Researcher: The target is a bacterial UspA domain-containing protein: MIPEMKKVLFATDLTENARYAFKYAADIAARYRAGLVILHVIEDVPRNAEEEIINMLGEERWEEINSQHRKSTQEVLIGKMSENKMIRLALSGLTGQIDEQPVSDIDKQVEIVVQSGNVVEEIISQSESKGCGMIVMAYVSRNMMERFIVGGVCRKVLRRSKKPVLLVPMPDNT

The starting minibinder is: SAEPTKETLELLQELAKKFKEKHEKAVAKLKADPGDEDAKKKAAVYETVVKSLMKKAPHAALLLMFLMEMEAAKKKKKNQ

In silico complex, binder last:
């Protein structure tokens, strides 16, 4: 028996490559009448480097810099979502109409999450804690000749996820 | 706001400058003695620190690089 699709997690690296994959995540969420969780993970600084920074700056100041980084990143992501006509259309698709929902109702259907941590760990943890039924990720195969290619993050998510994972390749420009 | 505060940008600029100088010193030591394992470890760590600081304020990374180039040019003029 297939579990109910309450939410779709879209994990993004905030690049242009993610825009195409977002369209798939939004469309799937609309078709299932599911919520959409948009996740970006700010990868932790390696410990030996972080210790050097803390030794010079102090932990309190370093924490403040990290907090500002998360906040500014979330504002950028919110700005991208506010300018993205496809998000508004995808959410309107849940009702079959365009722009009839109040802004507050749209906010309840889309959640934007920025977390610091290990990228794979946060993707798995957020998919479970938010009750997501599927993970959607962009995947870029630039030098393709590689035959094995699913990038390190995507591969590790595939190995650990108990939920379906959709990998969306970049379209060709031909 | 979408940008770091002025205070945060100044701290990142100062830190990146200090760690860039530490990195250059470690690299110079390693060039003088390629078997210096302490210098090798420090060069790698300081390079990682500078890269990590740039990720905290991507727009500031370009400004910081410009300011560091201007300071180096001032030192060359002063020494001539």
């Amino acid at each position: 028996m297939i579990p109910e699709m309450k939410k779709v997690l879209f994990a993004t690296d905030l690049t242009e490559n993610a825009r195409y994959a977002f369209k798939y995540a939004a469309d799937i969420a609309a078709r299932y009448r599911a919520g959409l969780v948009i996740l970006h993970v700010i990868e932790d600084v390696p410990r030996n480097a972080e210790e050097e920074i803390i030794n010079m700056l102090g932990e309190e100041r370093w924490e403040e810099i990290n907090s500002q980084h998360r906040k500014s990143t979330q504002e950028v992501l919110i700005g991208k979502m506010s300018e993205n006509k496809m998000i508004r259309l995808a959410l309107s698709g849940l009702t079959g109409q365009i722009d009839e929902q109040p802004v507050s109702d749209i906010d309840k259907q889309v959640e934007i999450v920025v977390q610091s941590g290990n990228v794979v760990e946060e993707i798995i943890s957020q998919s479970e804690s938010k009750g997501c039924g599927m993970i959607v990720m962009a995947y870029v195969s630039r030098n393709m000749m590689e035959r094995f290619i699913v990038g390190g993050v995507c591969r590790k998510v595939l190995r650990r996820s108990k939920k379906p994972v959709l990998l969306v390749p970049m379209p060709d420009n031909t | 706001s979408a940008e770091p505060t002025k205070e945060t940008l100044e701290l990142l600029q100062e830190l990146a400058k200090k760690f860039k100088e530490k990195h250059e010193k470690a690299v110079a030591k390693l060039k003088a003695d390629p078997g210096d394992e302490d210098a090798k470890k420090k060069a790698a760590v300081y390079e990682t620190v500078v890269k990590s600081l740039m990720k905290k304020a991507p727009h500031a990374a370009l400004l910081l690089m410009f300011l560091m180039e201007m300071e180096a040019a001032k030192k060359k003029k002063k020494n001539q």

Modeller: All structures and effects on binding here are computed estimates, untested by experiment.

Researcher: I'm worried S1T+K55S might wreck binding. Should I be?

Modeller: Yes, binding is predicted to worsen sharply. Binder position 1 only grazes target E75 either way, but binder K55 hydrogen-bonds to target H69 through a backbone atom, and S55 makes no lasting contact. The pose shifts, and binder T5 and T8 lose their hydrogen bonds to target Q68. Either mutation could be responsible.

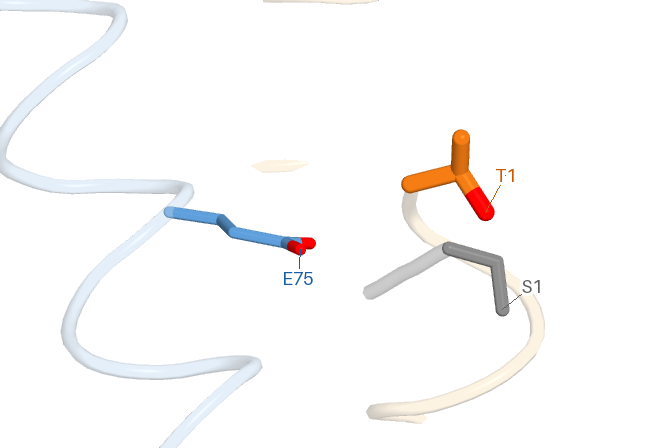
S1T beside target E75, with the old side chain gray, the new one orange and target residues blue. Throughout, dashed lines are the polar contacts of just the one model drawn; the description keeps to bonds found in a majority of the models.

Researcher: What's the effect of E3T+L53K?

Modeller: Strongly negative, as predicted. Binder E3 only brushes target S72, whereas L53, on the second helix, rests against target I53 and W62. The mutant has no reliable pose. A charge against that hydrophobic patch is the likelier culprit, though it isn't isolated.

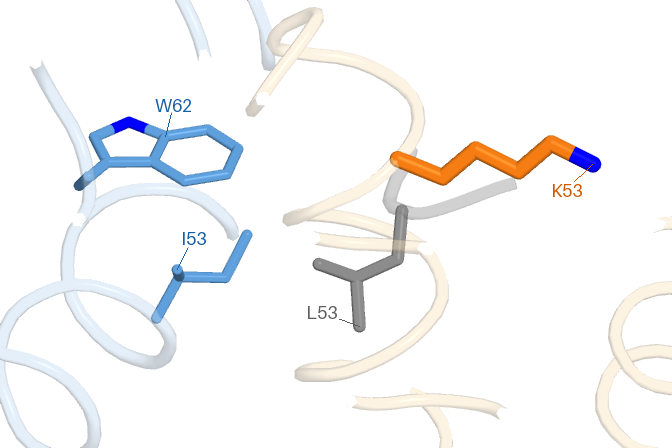
L53K near target I53 and W62, with the mutant laid onto the earlier pose.

Researcher: Is H59E worth pursuing?

Modeller: Yes, it's predicted to bind better and becomes the running best. Binder H59, on the second helix, had no stable partner. E59 lies against target H69 and hydrogen-bonds to it, plausibly because a carboxylate is a good acceptor for histidine. The pose shifts too: binder T5 and T8 give up their hydrogen bonds to target Q68, T5 bonds to target S72, and binder P4 and L11 meet target Q68 and I65, respectively.

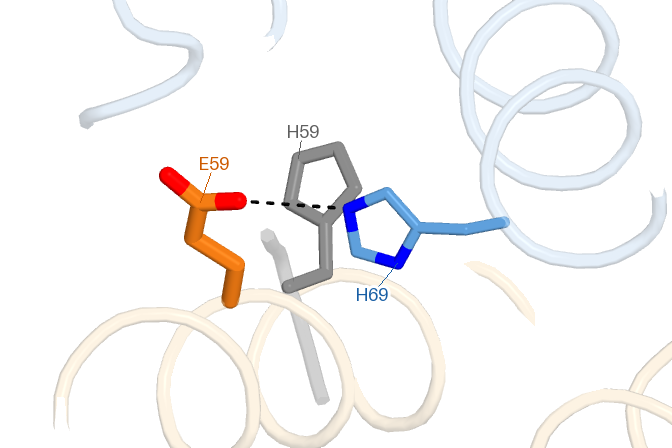
H59E beside target H69, with the old binder laid onto the new pose.

Researcher: With S52Y added, what would you anticipate?

Modeller: Essentially no change in predicted binding, so we keep serine. Binder S52, on the second helix, touches target V45 in a loop. Tyrosine keeps that contact and reaches target W62, while binder K56 trades target V45 for H69. The ring seems to fit without a net benefit.

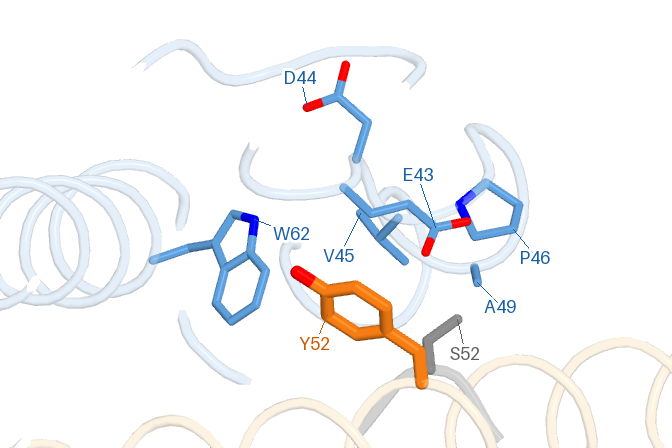
S52Y among target E43, V45, P46 and W62.

Researcher: Is P4L+V45K an upgrade or a downgrade?

Modeller: Neither; it's a predicted sideways move and isn't kept. Binder position 4 leans on target Q68 either way. On the second helix, K45 adds a salt bridge to target E52, which valine merely touched. But binder Y46 loses target E52 and binder T48 loses target A49, perhaps offsetting the gain.

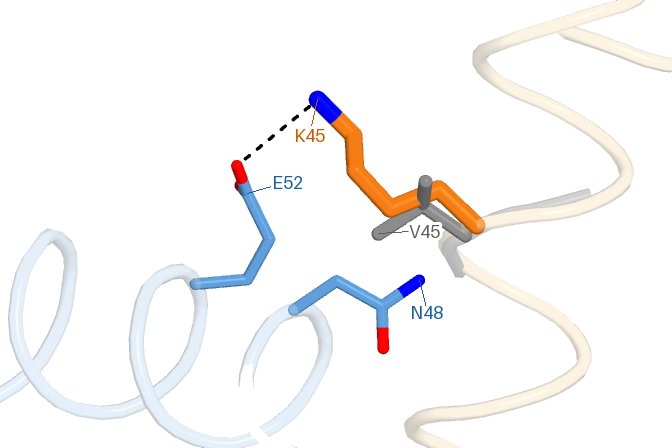
V45K near target N48 and E52.

Researcher: Should I worry that L15I+S52W might wreck binding?

Modeller: It is predicted to weaken it. Binder L15, on the first helix, nestles against target I53, M56 and L57, while isoleucine reaches only L57. W52 spreads beyond target V45 to E43 and P46, and binder K56 leaves target V45 and W62 for H69. Since tyrosine was tolerated at 52, I suspect the lost leucine packing, but tryptophan's bulk could also matter.

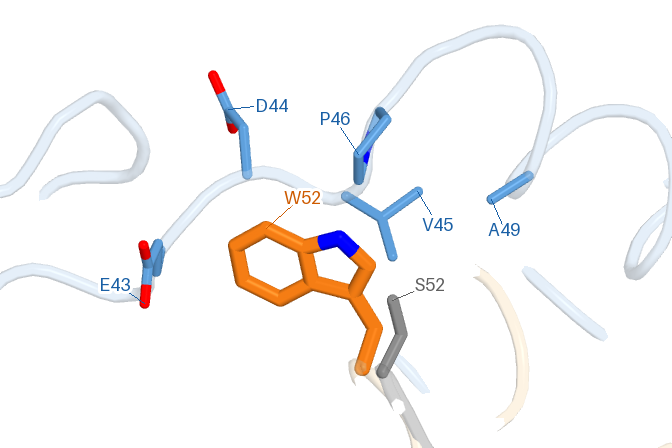
S52W near target E43, V45 and P46.

Researcher: What does E59F do to binding?

Modeller: Harm, by the prediction. Binder F59 touches target L14 and H40 as well as H69, but cannot make glutamate's hydrogen bond to H69. That bond appears to be worth more here than broader hydrophobic contact.

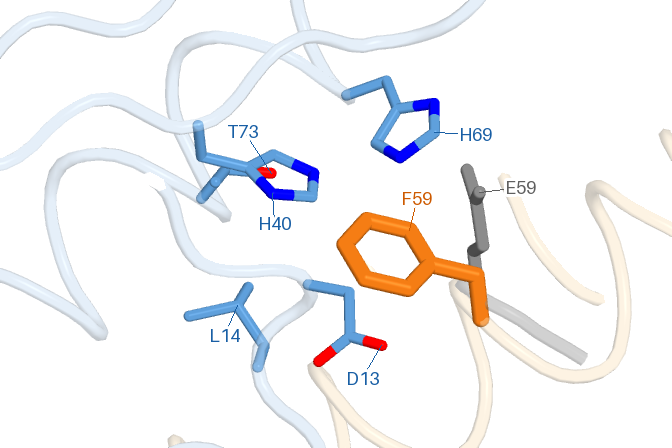
E59F among target L14, H40 and H69.

Researcher: Is F19P+S52H worth following up?

Modeller: No, it's expected to bind far worse. Binder F19, on the first helix, covers target E52, I53 and M56, and binder S52 touches target V45. The mutant can't be placed with confidence. Proline removes the ring and tends to break helices, a plausible cause, though histidine may contribute.

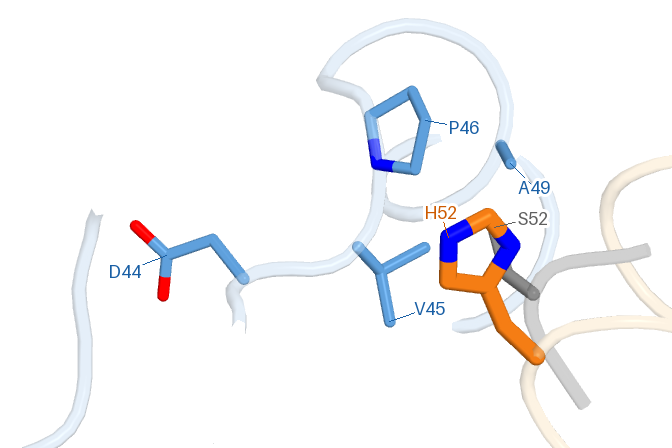
S52H beside target D44, V45, P46 and A49.

Researcher: What would you expect from F19S+E59I?

Modeller: A steep predicted decline. Binder S19 scarcely reaches target M56, and I59 loses hold of target H69. The pose shifts, undoing the contacts that binder P4, T5 and L11 gained with H59E. New ones, including a hydrogen bond from binder Y46 to target E52, apparently don't compensate. The mutations' shares can't be separated.

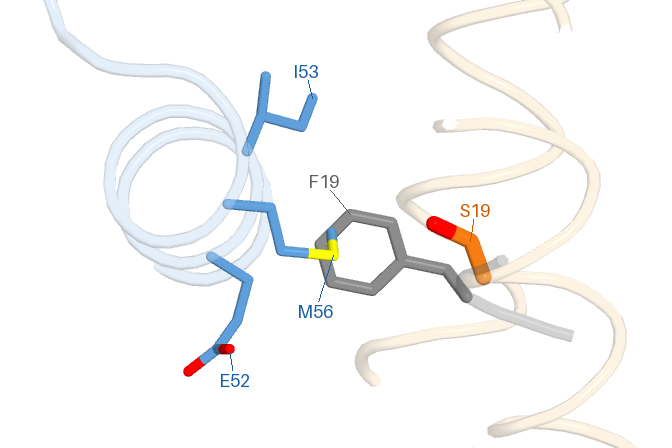
F19S facing target E52, I53 and M56.

Researcher: Upgrade or downgrade for L53F+E59R?

Modeller: A large predicted downgrade, with no trustworthy pose. In the running best, binder L53 only skims target I53, and binder E59 bonds to target H69. Arginine reverses the charge and replaces a hydrogen-bond acceptor with a donor, while phenylalanine may crowd its neighbours. Either could explain it.

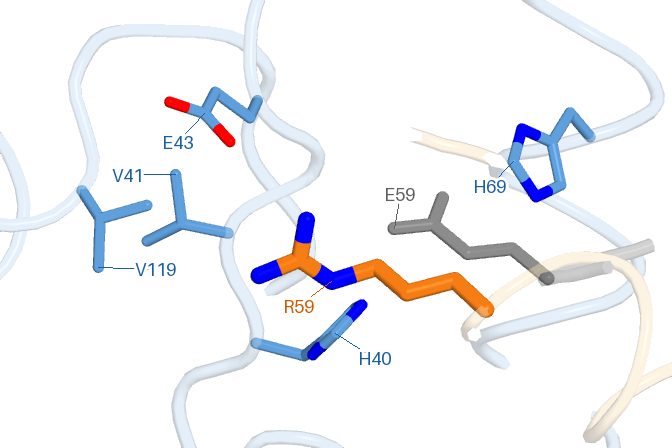
E59R near target H40, E43 and H69.

Researcher: I'm worried Y46F+M70F might ruin binding. Should I be?

Modeller: No, predicted binding stays about level, and neither is kept. Binder position 46 still rests on target E52 without its hydroxyl. Late in the second helix, binder M70 touches target V76 and G79, and phenylalanine extends to K80 and E83. Those are charged residues, which may offer a nonpolar ring little reward.

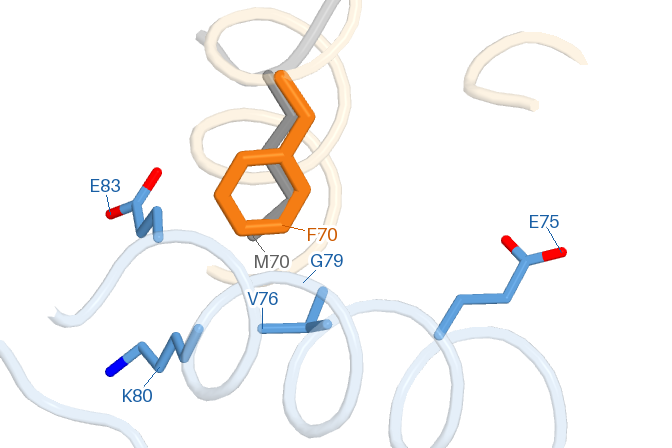
M70F along target V76, G79, K80 and E83.

Researcher: Briefly, what's the effect of F19W?

Modeller: Very negative in the prediction. Binder F19's fit against target E52, I53 and M56 gives way to an uncertain pose. With only one mutation, the position itself is implicated. Being aromatic seems insufficient, and the site may need phenylalanine's particular size and shape.

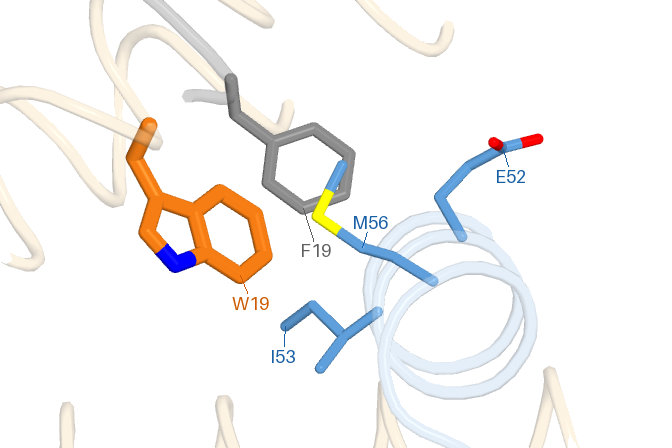
F19W near target E52, I53 and M56, with the mutant laid onto the earlier pose.

Researcher: Is V49L+L62I worth pursuing?

Modeller: No, its predicted binding is much worse. On the second helix, binder V49 sits against target A49, E52 and I53, and binder L62 against target L14. No dependable pose emerges for the mutant. Both swaps stay hydrophobic, so shape may be the problem, although I can't say at which site.

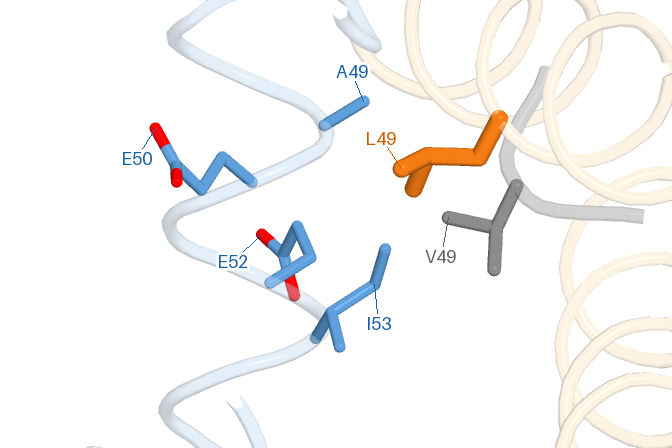
V49L facing target A49, E52 and I53.

Researcher: What would you anticipate for P4L alone?

Modeller: No real change in the prediction, so proline stays. At the start of the binder's first helix, either side chain leans on target Q68. This also suggests that V45K was roughly neutral in the earlier pair, despite its salt bridge.

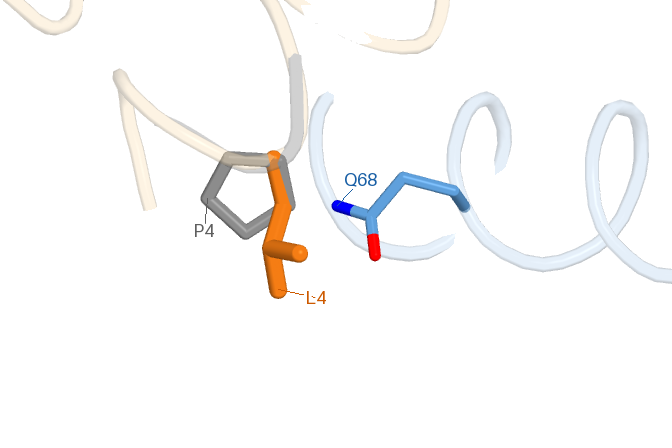
P4L beside target Q68.

Researcher: Is K18L an upgrade or a downgrade?

Modeller: A major downgrade, as modelled. Binder K18, on the first helix, lies against target M56, while leucine finds no steady partner. Lysine's long hydrocarbon stem may provide reach that leucine lacks, but that lost contact hardly explains so large a drop.

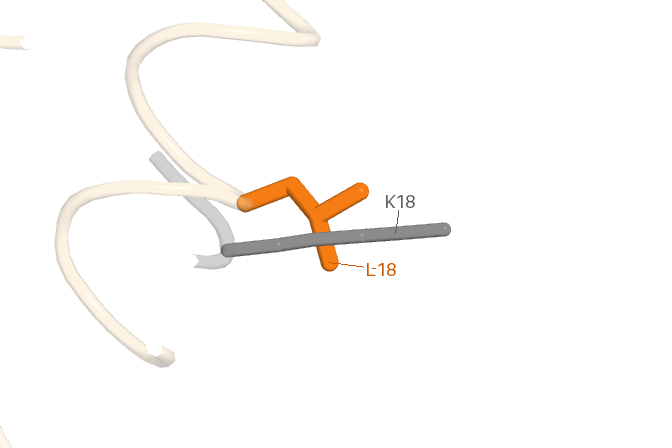
K18L, with the old binder laid onto the new pose and no target residue close enough to draw.

Researcher: Should I fear that A60V+M70Q might wreck binding?

Modeller: No, it's predicted to enhance it, and both mutations join the running best. Binder A60 hardly reached target H69, and the larger valine settles against it. Binder Q70 keeps methionine's contact with target G79, and its amide hydrogen-bonds to the backbone of target V76. Binder K56 leaves target V45 and bonds to H69, while binder T8 gains target I65. Neither mutation can take sole credit.

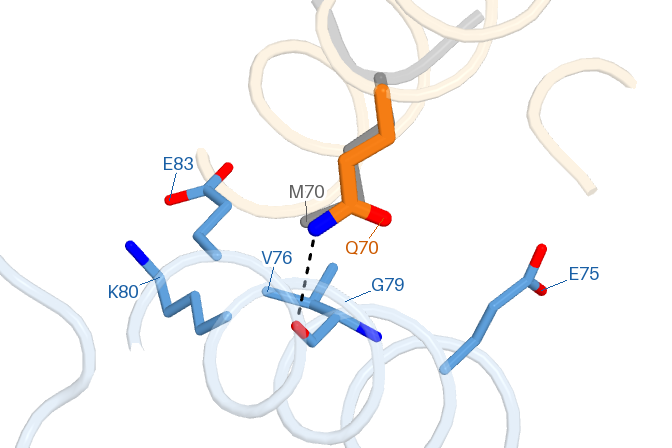
M70Q near target E75, V76 and G79.

Researcher: And the effect of L62H+Q70T?

Modeller: Neutral, by the prediction, so neither is kept. Binder H62 loses leucine's contact with target L14, and binder T70 loses glutamine's hold on target V76 and G79. The contacts don't explain why this costs so little. They may be dispensable, which would hint that A60V mattered more in the previous mutant.

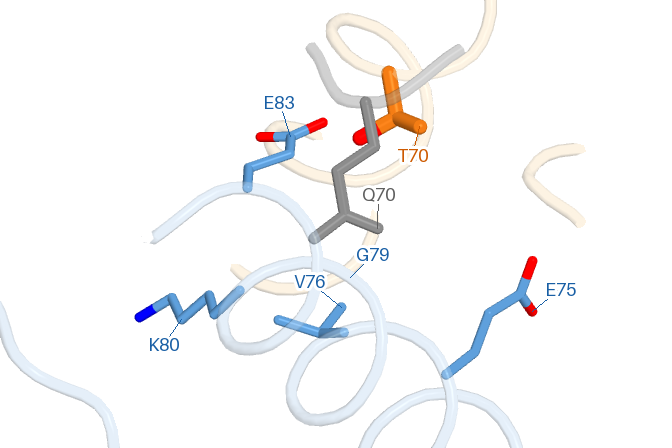
Q70T near target V76 and G79.

Researcher: Which design comes out best overall?

Modeller: The one carrying H59E+A60V+M70Q, predicted to bind far better than the start, with a confidently modelled interface: SAEPTKETLELLQELAKKFKEKHEKAVAKLKADPGDEDAKKKAAVYETVVKSLMKKAPEVALLLMFLMEQEAAKKKKKNQ

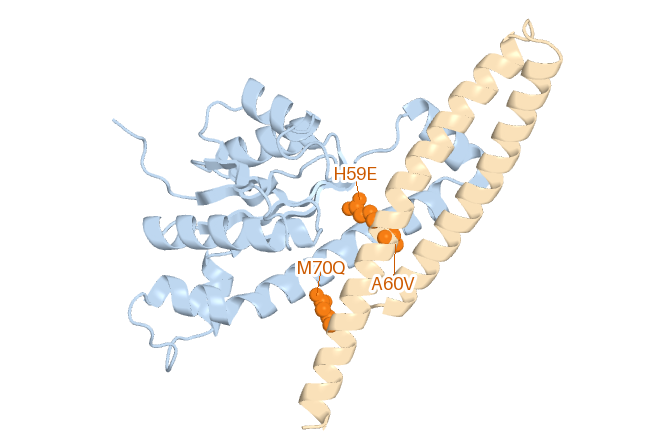
The final complex, with the target pale blue, the binder pale orange and the side chains that differ from the start as orange spheres.

Researcher: So what does this target want from a binder?

Modeller: The predictions favor closely fitted packing on the target helix bearing A49, E52, I53 and M56. Binder F19 and K18 have the clearest support there, since single replacements are very costly. Binder L15, V49 and L53 also look worth keeping, though that evidence comes from paired mutations.

Around target H69, they favor glutamate at binder 59, which in the final model hydrogen-bonds to target H40 and rests on H69. Beside it, binder V60 supplies compact hydrophobic contact, K56 hydrogen-bonds to target N66 and H69, and K55 forms a salt bridge with target E43. Binder L63, F66 and L67 cover target V76, though they were never varied.

Binder positions 4, 45, 46 and 70 look more forgiving, and 52 accepts tyrosine. The predictions argue against resizing F19, putting leucine at 18 or trading E59 for a hydrophobic residue, and less certainly against proline at 19 or a positive charge at 53 or 59. Extra contact alone is no guarantee of better predicted binding.